# Design notes on a nanobody against an invasion associated locus B family protein

The target is an Invasion associated locus B family protein from Alphaproteobacteria; the sequence used may be a single domain of it. The binder is a nanobody of 114 residues. Both chains are numbered sequentially from their first residue, so antibody numbering schemes do not apply.

Target sequence: MTGDGFMRRALVTTGAAIVAMAAAGFAHAQDQTQDRVVNGERFGAWTVNCEALAVNETVCVLNQRLVRSADRVFLAEFLAFDNAGEPGAFLAARVPLGVHFPSGFSIRPDQESEDVLELAWQSCATDLCEALIPLDAEQIEALSAADGAIAGYRPRFGADPLVFRVDLTGLADGLAALARATGNADADAGAEDDDTDASDAQTDQ
Starting nanobody sequence: QVQLQESGGGLVQAGGSLRLSCAASGSDFTINVGGWYRQAPGKQREFVAISYGDGTKYAGSVKGRFTISRDNAKNTVYLQMNSLEPEDTAVYYCNVLHDFRFYWGQGTQVTVSA

The modelled site on the target is mostly strand surface. Its nonpolar part includes Val59, Val61, Leu79, Phe81, Phe90, Ala120, Leu132, Ile133 and Pro134. Around this lie acidic residues, Glu57, Glu86 and Asp136, and polar ones, Asn83, Gln122 and Gln139.

In the starting design, CDR3 put binder Phe100 against target Val59, Val61, Leu79 and Phe81, with binder Leu97 also on Phe81 and binder Phe102 on Asn83, Ala84 and Phe90. From CDR2, Ile50 met target Phe90 and Pro134, while Tyr52 covered Ala120, Leu132, Ile133 and Pro134. Three basic binder residues faced acids: Arg45 with Glu86, Lys57 with Asp136, and Arg101 with Glu57.

Structures and outcomes alike are computed, not measured: each effect was judged by comparing how well a structure prediction model rated the interfaces. Each step below changed the working design, meaning the best one so far.

1. Step 1 made the substitution Leu97Phe in CDR3. The change was predicted to be neutral for binding, and the working design stayed as it was. Leu97 had rested on target Phe81; Phe97 kept that contact and added Leu132, but the pose shifted and binder Val33 lost its own packing on Leu132. One contact gained for one lost may explain the level result.

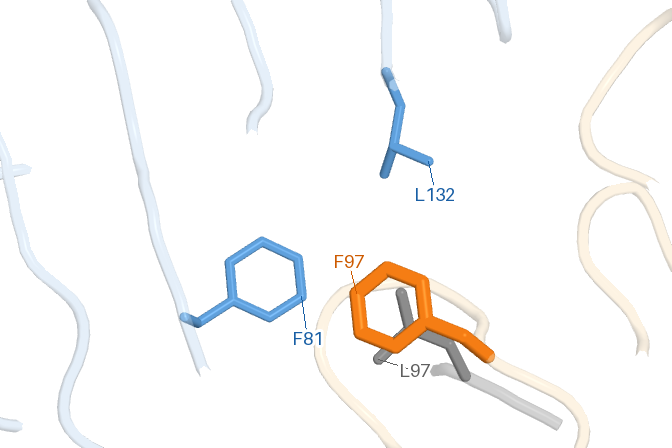
Leu97Phe, with the old side chain in gray, the new one in orange, and target residues Phe81 and Leu132 in blue. The close-ups each come from a single predicted structure, whose polar contacts are dashed; the discussion ignores those that don't recur across predictions.

2. Step 2 made the substitution Tyr52Gln in CDR2. Predicted binding strength for the variant was far lower than for the working design, which was kept. Tyr52 had covered target Ala120, Leu132, Ile133 and Pro134; with Gln52 the model no longer settled on a binding mode it could trust. Gln is polar and has no ring, which probably suits this nonpolar patch poorly.

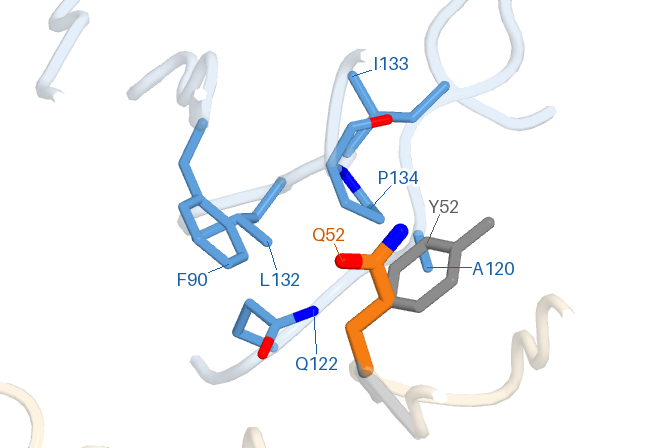
Tyr52Gln, laid onto the earlier pose, near target Phe90, Ala120, Gln122, Leu132, Ile133 and Pro134.

3. Step 3 made the substitution Gly53Gln, next along CDR2. It was predicted to weaken affinity for the target by a large margin, so it was dropped. Gly53 had made only slight contact with target Trp121 and Gln122, and the variant gave no reliable pose. A likely reason is size: Gln brings a long side chain to a spot where the binder had none.

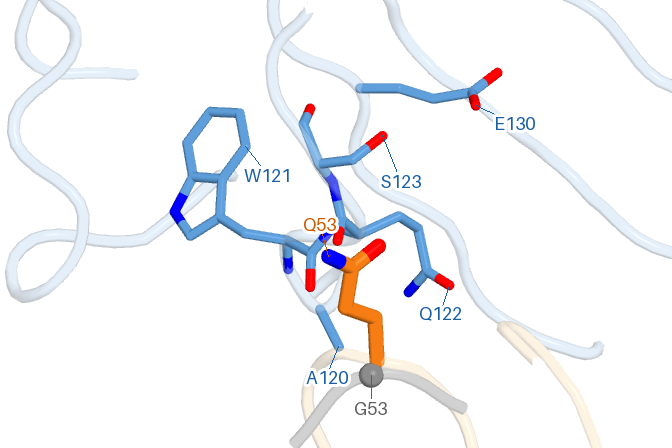
Gly53Gln, laid onto the earlier pose, near target Ala120, Trp121, Gln122, Ser123 and Glu130.

4. Step 4 made the substitution Gly55Ile, also in CDR2. The change was predicted to hurt binding badly, and the working design stood. Gly55 had only grazed target Ala120, and with Ile55 the predicted complex became unreliable. The bulk of a branched side chain may be hard to fit here, although the contacts alone do not prove it.

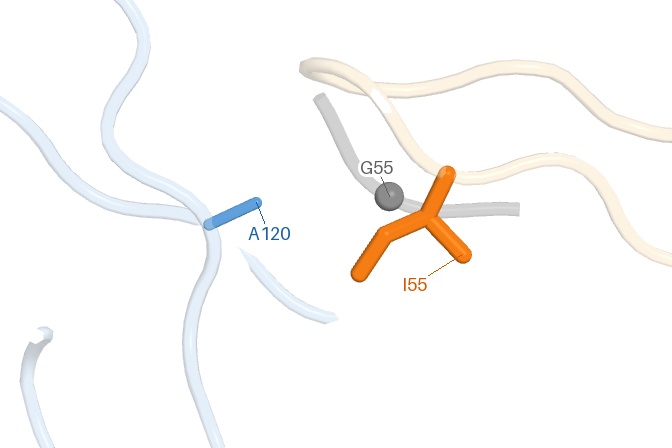
Gly55Ile, near target Ala120.

5. Step 5 made the substitution Ile50Pro, at the start of CDR2. Predicted binding strength was far lower than for the working design, which was retained. Ile50 had packed against target Phe90 and Pro134, and no dependable pose remained with Pro50. Proline is nonpolar too, so its rigid backbone is the likelier problem.

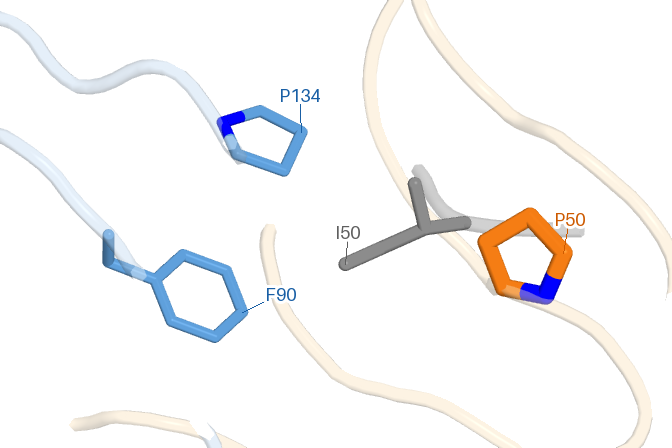
Ile50Pro, near target Phe90 and Pro134.

6. Step 6 returned to position 52 with the substitution Tyr52Asp. It was predicted to weaken affinity for the target severely, and was not carried forward. The ring that had covered target Ala120, Leu132, Ile133 and Pro134 gave way to a short acid, and the model lost its confidence in the complex. A negative charge facing a nonpolar surface is a probable cause.

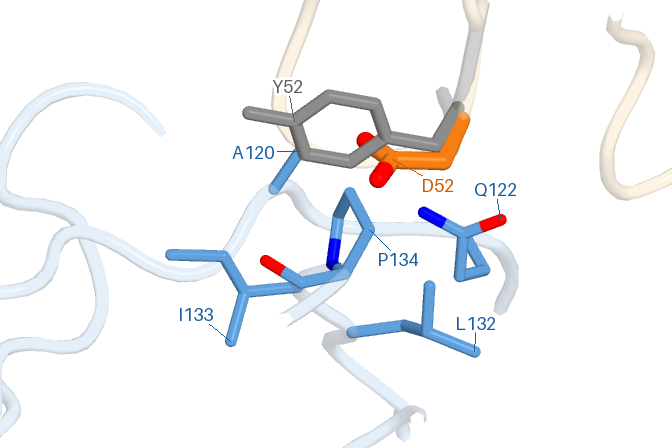
Tyr52Asp, laid onto the earlier pose, near target Ala120, Gln122, Leu132, Ile133 and Pro134.

7. Step 7 made the substitution Phe102Gln in CDR3. The change was predicted to help binding, and the variant became the working design. Phe102 had packed on target Asn83, Ala84 and Phe90. Gln102 kept the first two, gave up Phe90 and formed a hydrogen bond to Asn83. The pose shifted: binder Leu97 now reached Phe90, while Val33 lost its packing on Leu132. A polar side chain beside polar Asn83 plausibly accounts for the gain.

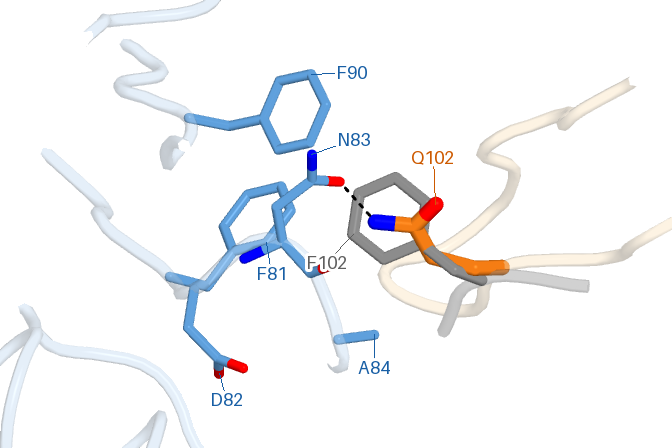
Phe102Gln, near target Phe81, Asp82, Asn83, Ala84 and Phe90.

8. Step 8 made the substitution Tyr52Ile. Predicted binding strength was far lower than for the working design, which was kept. Tyr52 still covered target Ala120, Leu132, Ile133 and Pro134, and replacing it with Ile52 left no trustworthy pose. Ile is nonpolar, so greasiness alone seems not to be enough; the missing aromatic ring probably matters.

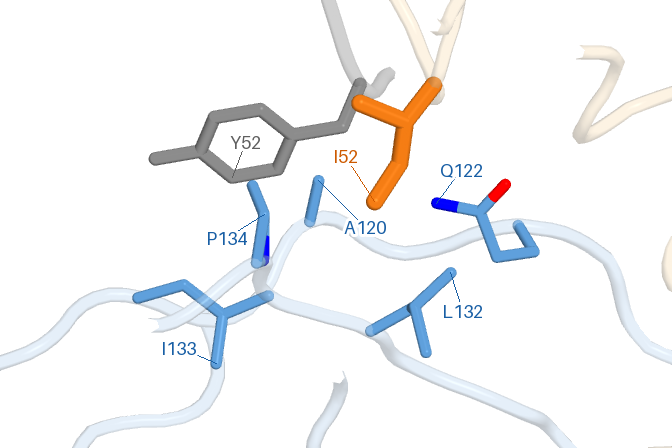
Tyr52Ile, near target Ala120, Gln122, Leu132, Ile133 and Pro134.

9. Step 9 made the substitution Asp54Thr in CDR2. It was predicted to leave affinity for the target as it was, and the working design did not change. Asp54 had only brushed target Ala120, and Thr54 did the same. With so little contact on either side of the swap, a level result is unsurprising.

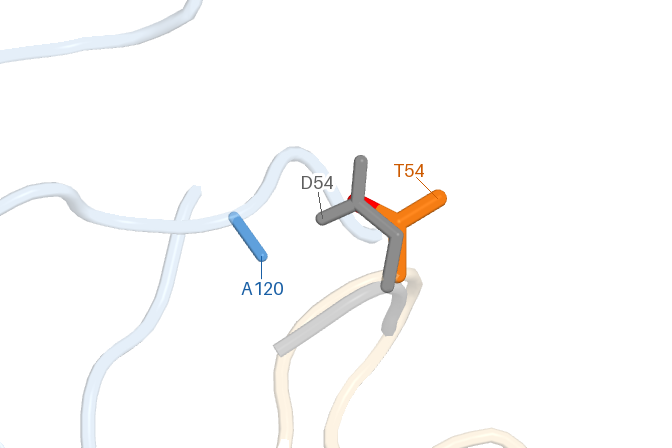
Asp54Thr, near target Ala120.

10. Step 10 made the substitution Tyr52Ser. The change was predicted to hurt binding by a wide margin, and it was discarded. Tyr52's contacts with target Ala120, Leu132, Ile133 and Pro134 had no credible replacement, since the model could not place the variant reliably. Ser is small and polar, probably too short to cover this patch.

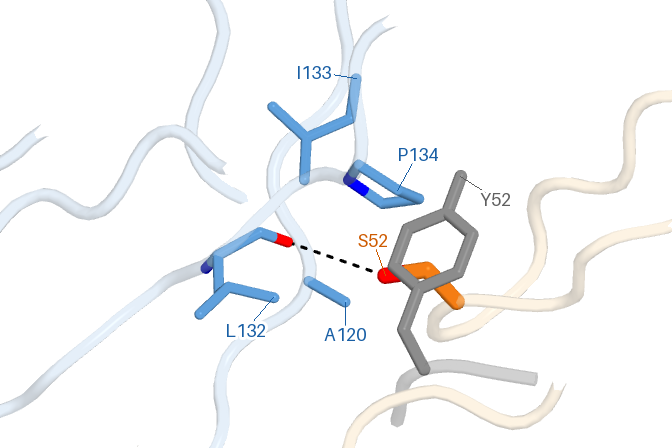
Tyr52Ser, near target Ala120, Leu132, Ile133 and Pro134.

11. Step 11 made the substitution Gly53Thr. Predicted binding strength was far lower than for the working design, which stood. Gly53 lay lightly against target Ala120, Trp121 and Gln122, and with Thr53 the pose was no longer dependable. Thr is much smaller than the Gln tried earlier, so even a modest side chain may be too much here.

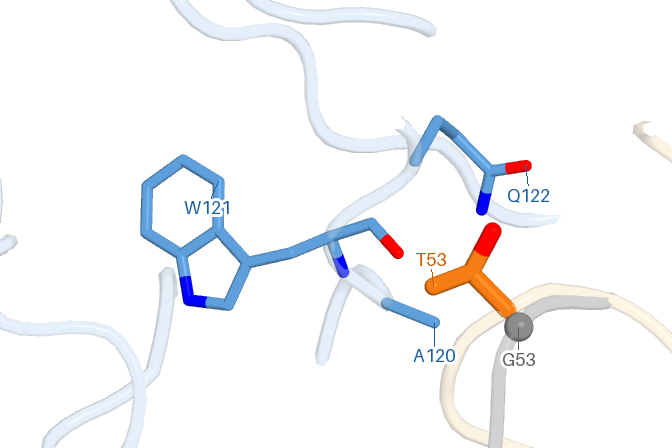
Gly53Thr, laid onto the earlier pose, near target Ala120, Trp121 and Gln122.

12. Step 12 made the substitution Phe100Ser in CDR3. It was predicted to weaken affinity for the target greatly, and was not kept. Phe100 had filled the area around target Val59, Val61, Leu79 and Phe81; Ser100 touched only Phe81 and formed a hydrogen bond to Glu130. The pose shifted, costing the salt bridge from binder Arg101 to Glu57 and the hydrogen bond from Gln102 to Asn83. New packing by binder Asn32, Val33 and Tyr37 did not compensate. The loss of a large nonpolar ring is the likely root.

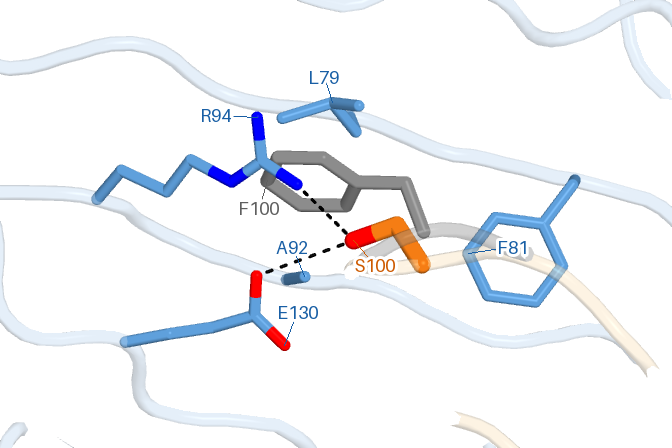
Phe100Ser, with the old binder laid onto the new pose, near target Leu79, Phe81, Ala92, Arg94 and Glu130.

13. Step 13 made the substitution Val33Ser in CDR1. The change was predicted to hurt binding, plainly though not drastically, and the working design was retained. Val33 had made light contact with target Phe90, Gln122 and Leu132. Ser33 formed a hydrogen bond to Gln122, and binder Lys57 regained a salt bridge with Asp136, yet Phe100 lost its packing on Val61. Less nonpolar surface at position 33 may explain the drop, but the contacts give a mixed picture.

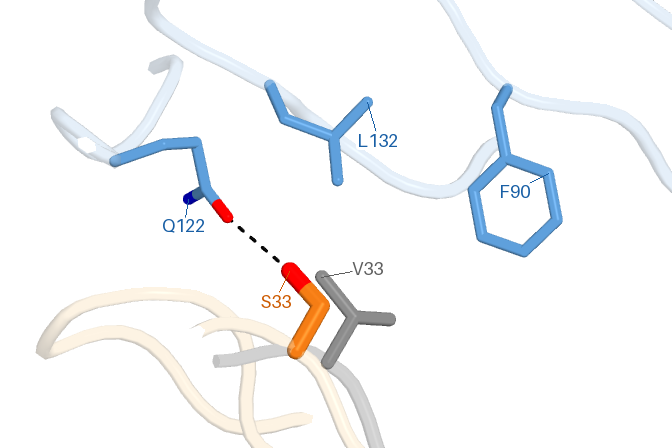
Val33Ser, near target Phe90, Gln122 and Leu132.

14. Step 14 made the substitution Gln102His. Predicted binding strength was higher than for the working design, and the variant replaced it. Gln102 had packed on target Asn83 and Ala84 and hydrogen bonded to Asn83. His102 lost that hydrogen bond but packed on Asn83, Ala84 and Phe90. The pose shifted, and binder Lys57 formed a salt bridge with Asp136. His is both polar and aromatic, which may suit a spot between Asn83 and Phe90.

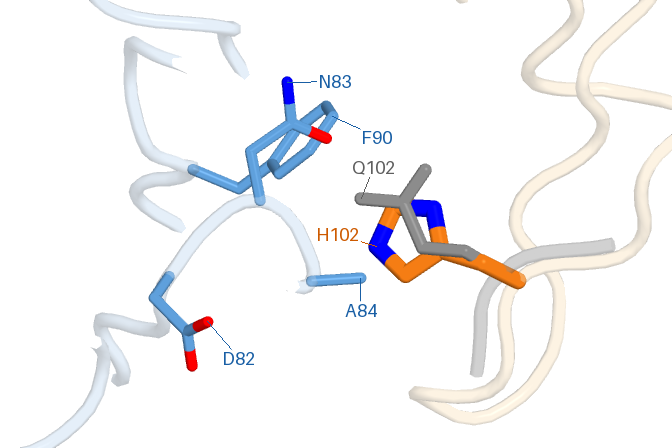
Gln102His, near target Asp82, Asn83, Ala84 and Phe90.

15. Step 15 made the substitution Leu97Val. It was predicted to leave affinity for the target unchanged, so the working design stayed. Leu97 had packed on target Phe81 and Phe90, and Val97 held both contacts. Val is slightly smaller but equally nonpolar, which fits the level outcome.

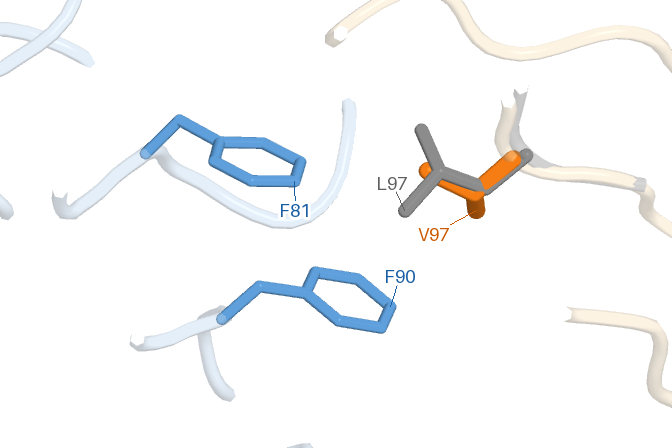
Leu97Val, near target Phe81 and Phe90.

16. Step 16 made the substitution Tyr52Trp. The change was predicted to hurt binding badly, and it was set aside. Trp52 kept the packing on target Ile133 and Pro134 but lost Ala120 and Leu132, and binder Lys57 lost its hydrogen bond to the backbone of Pro134. Asn32 and Val33 picked up contacts with Gln122 and Phe90, without rescuing the prediction. Trp is aromatic but larger than Tyr, so size is the probable difficulty.

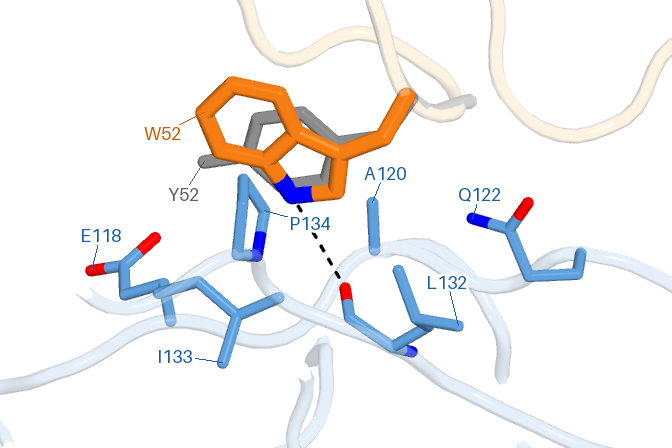
Tyr52Trp, near target Glu118, Ala120, Gln122, Leu132, Ile133 and Pro134.

17. Step 17 made the substitution Asn32Gln in CDR1. Predicted binding strength was far lower than for the working design, which was kept. The side chain of Asn32 had hydrogen bonded to the backbone of target Gln122; Gln32 bonded to Glu130 instead. The pose shifted, and binder Ile50 and Leu97 both lost Phe90, while Lys57 lost its salt bridge with Asp136. Both residues carry the same amide group, so the extra length of Gln is the likely cause.

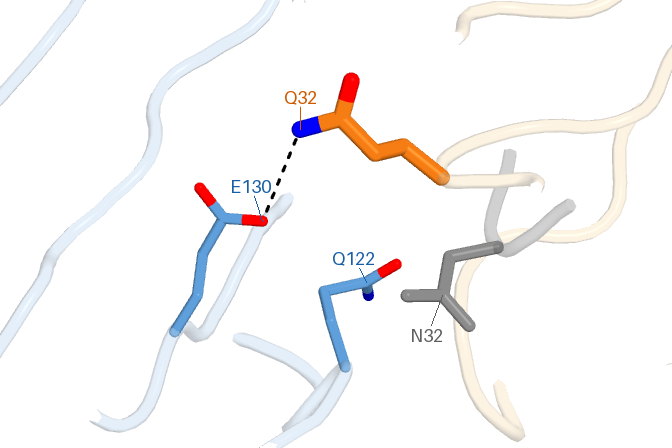
Asn32Gln, with the old binder laid onto the new pose, near target Gln122 and Glu130.

The best design overall was the one from step 14. It differs from the start only at position 102, now His in place of Phe, and its predicted binding was far better than that of the start.

Final nanobody sequence: QVQLQESGGGLVQAGGSLRLSCAASGSDFTINVGGWYRQAPGKQREFVAISYGDGTKYAGSVKGRFTISRDNAKNTVYLQMNSLEPEDTAVYYCNVLHDFRHYWGQGTQVTVSA

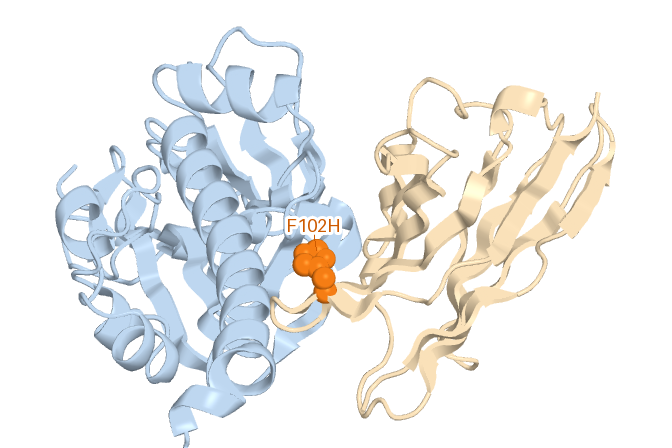
The whole final complex, with the target in pale blue, the binder in pale orange, and the side chain that differs from the start as orange spheres.

What this target wants, as far as the predictions show, is a nonpolar core held by precisely sized side chains. Position 52 was the most demanding: Tyr was favored over Gln, Asp, Ile, Ser and Trp, which argues for an aromatic ring no larger than Tyr against Ala120, Leu132, Ile133 and Pro134. Position 100 favors the large, nonpolar Phe over Ser on the patch from Val59 to Phe81.

Position 102 seems to want polarity near Asn83, with His predicted better than Gln, and Gln better than Phe. Position 97 is more forgiving: Leu, Val and Phe came out level, so any of these nonpolar residues may serve on Phe81.

In the CDR2 loop, Gly is favored at 53 and 55, and side chains there are best avoided, though only Ile was tried at 55. Position 54 accepted Thr as readily as Asp. Ile is the safer choice at 50, where Pro failed in the model; other nonpolar residues were not tried. In CDR1, the predictions favor Asn at 32, whose side chain reaches the backbone of Gln122, and Val over Ser at 33.

Arg45, Lys57 and Arg101 sit close to target acids Glu86, Asp136 and Glu57. They were never varied, so keeping their positive charge is a sensible inference from the modelled contacts, not a tested result.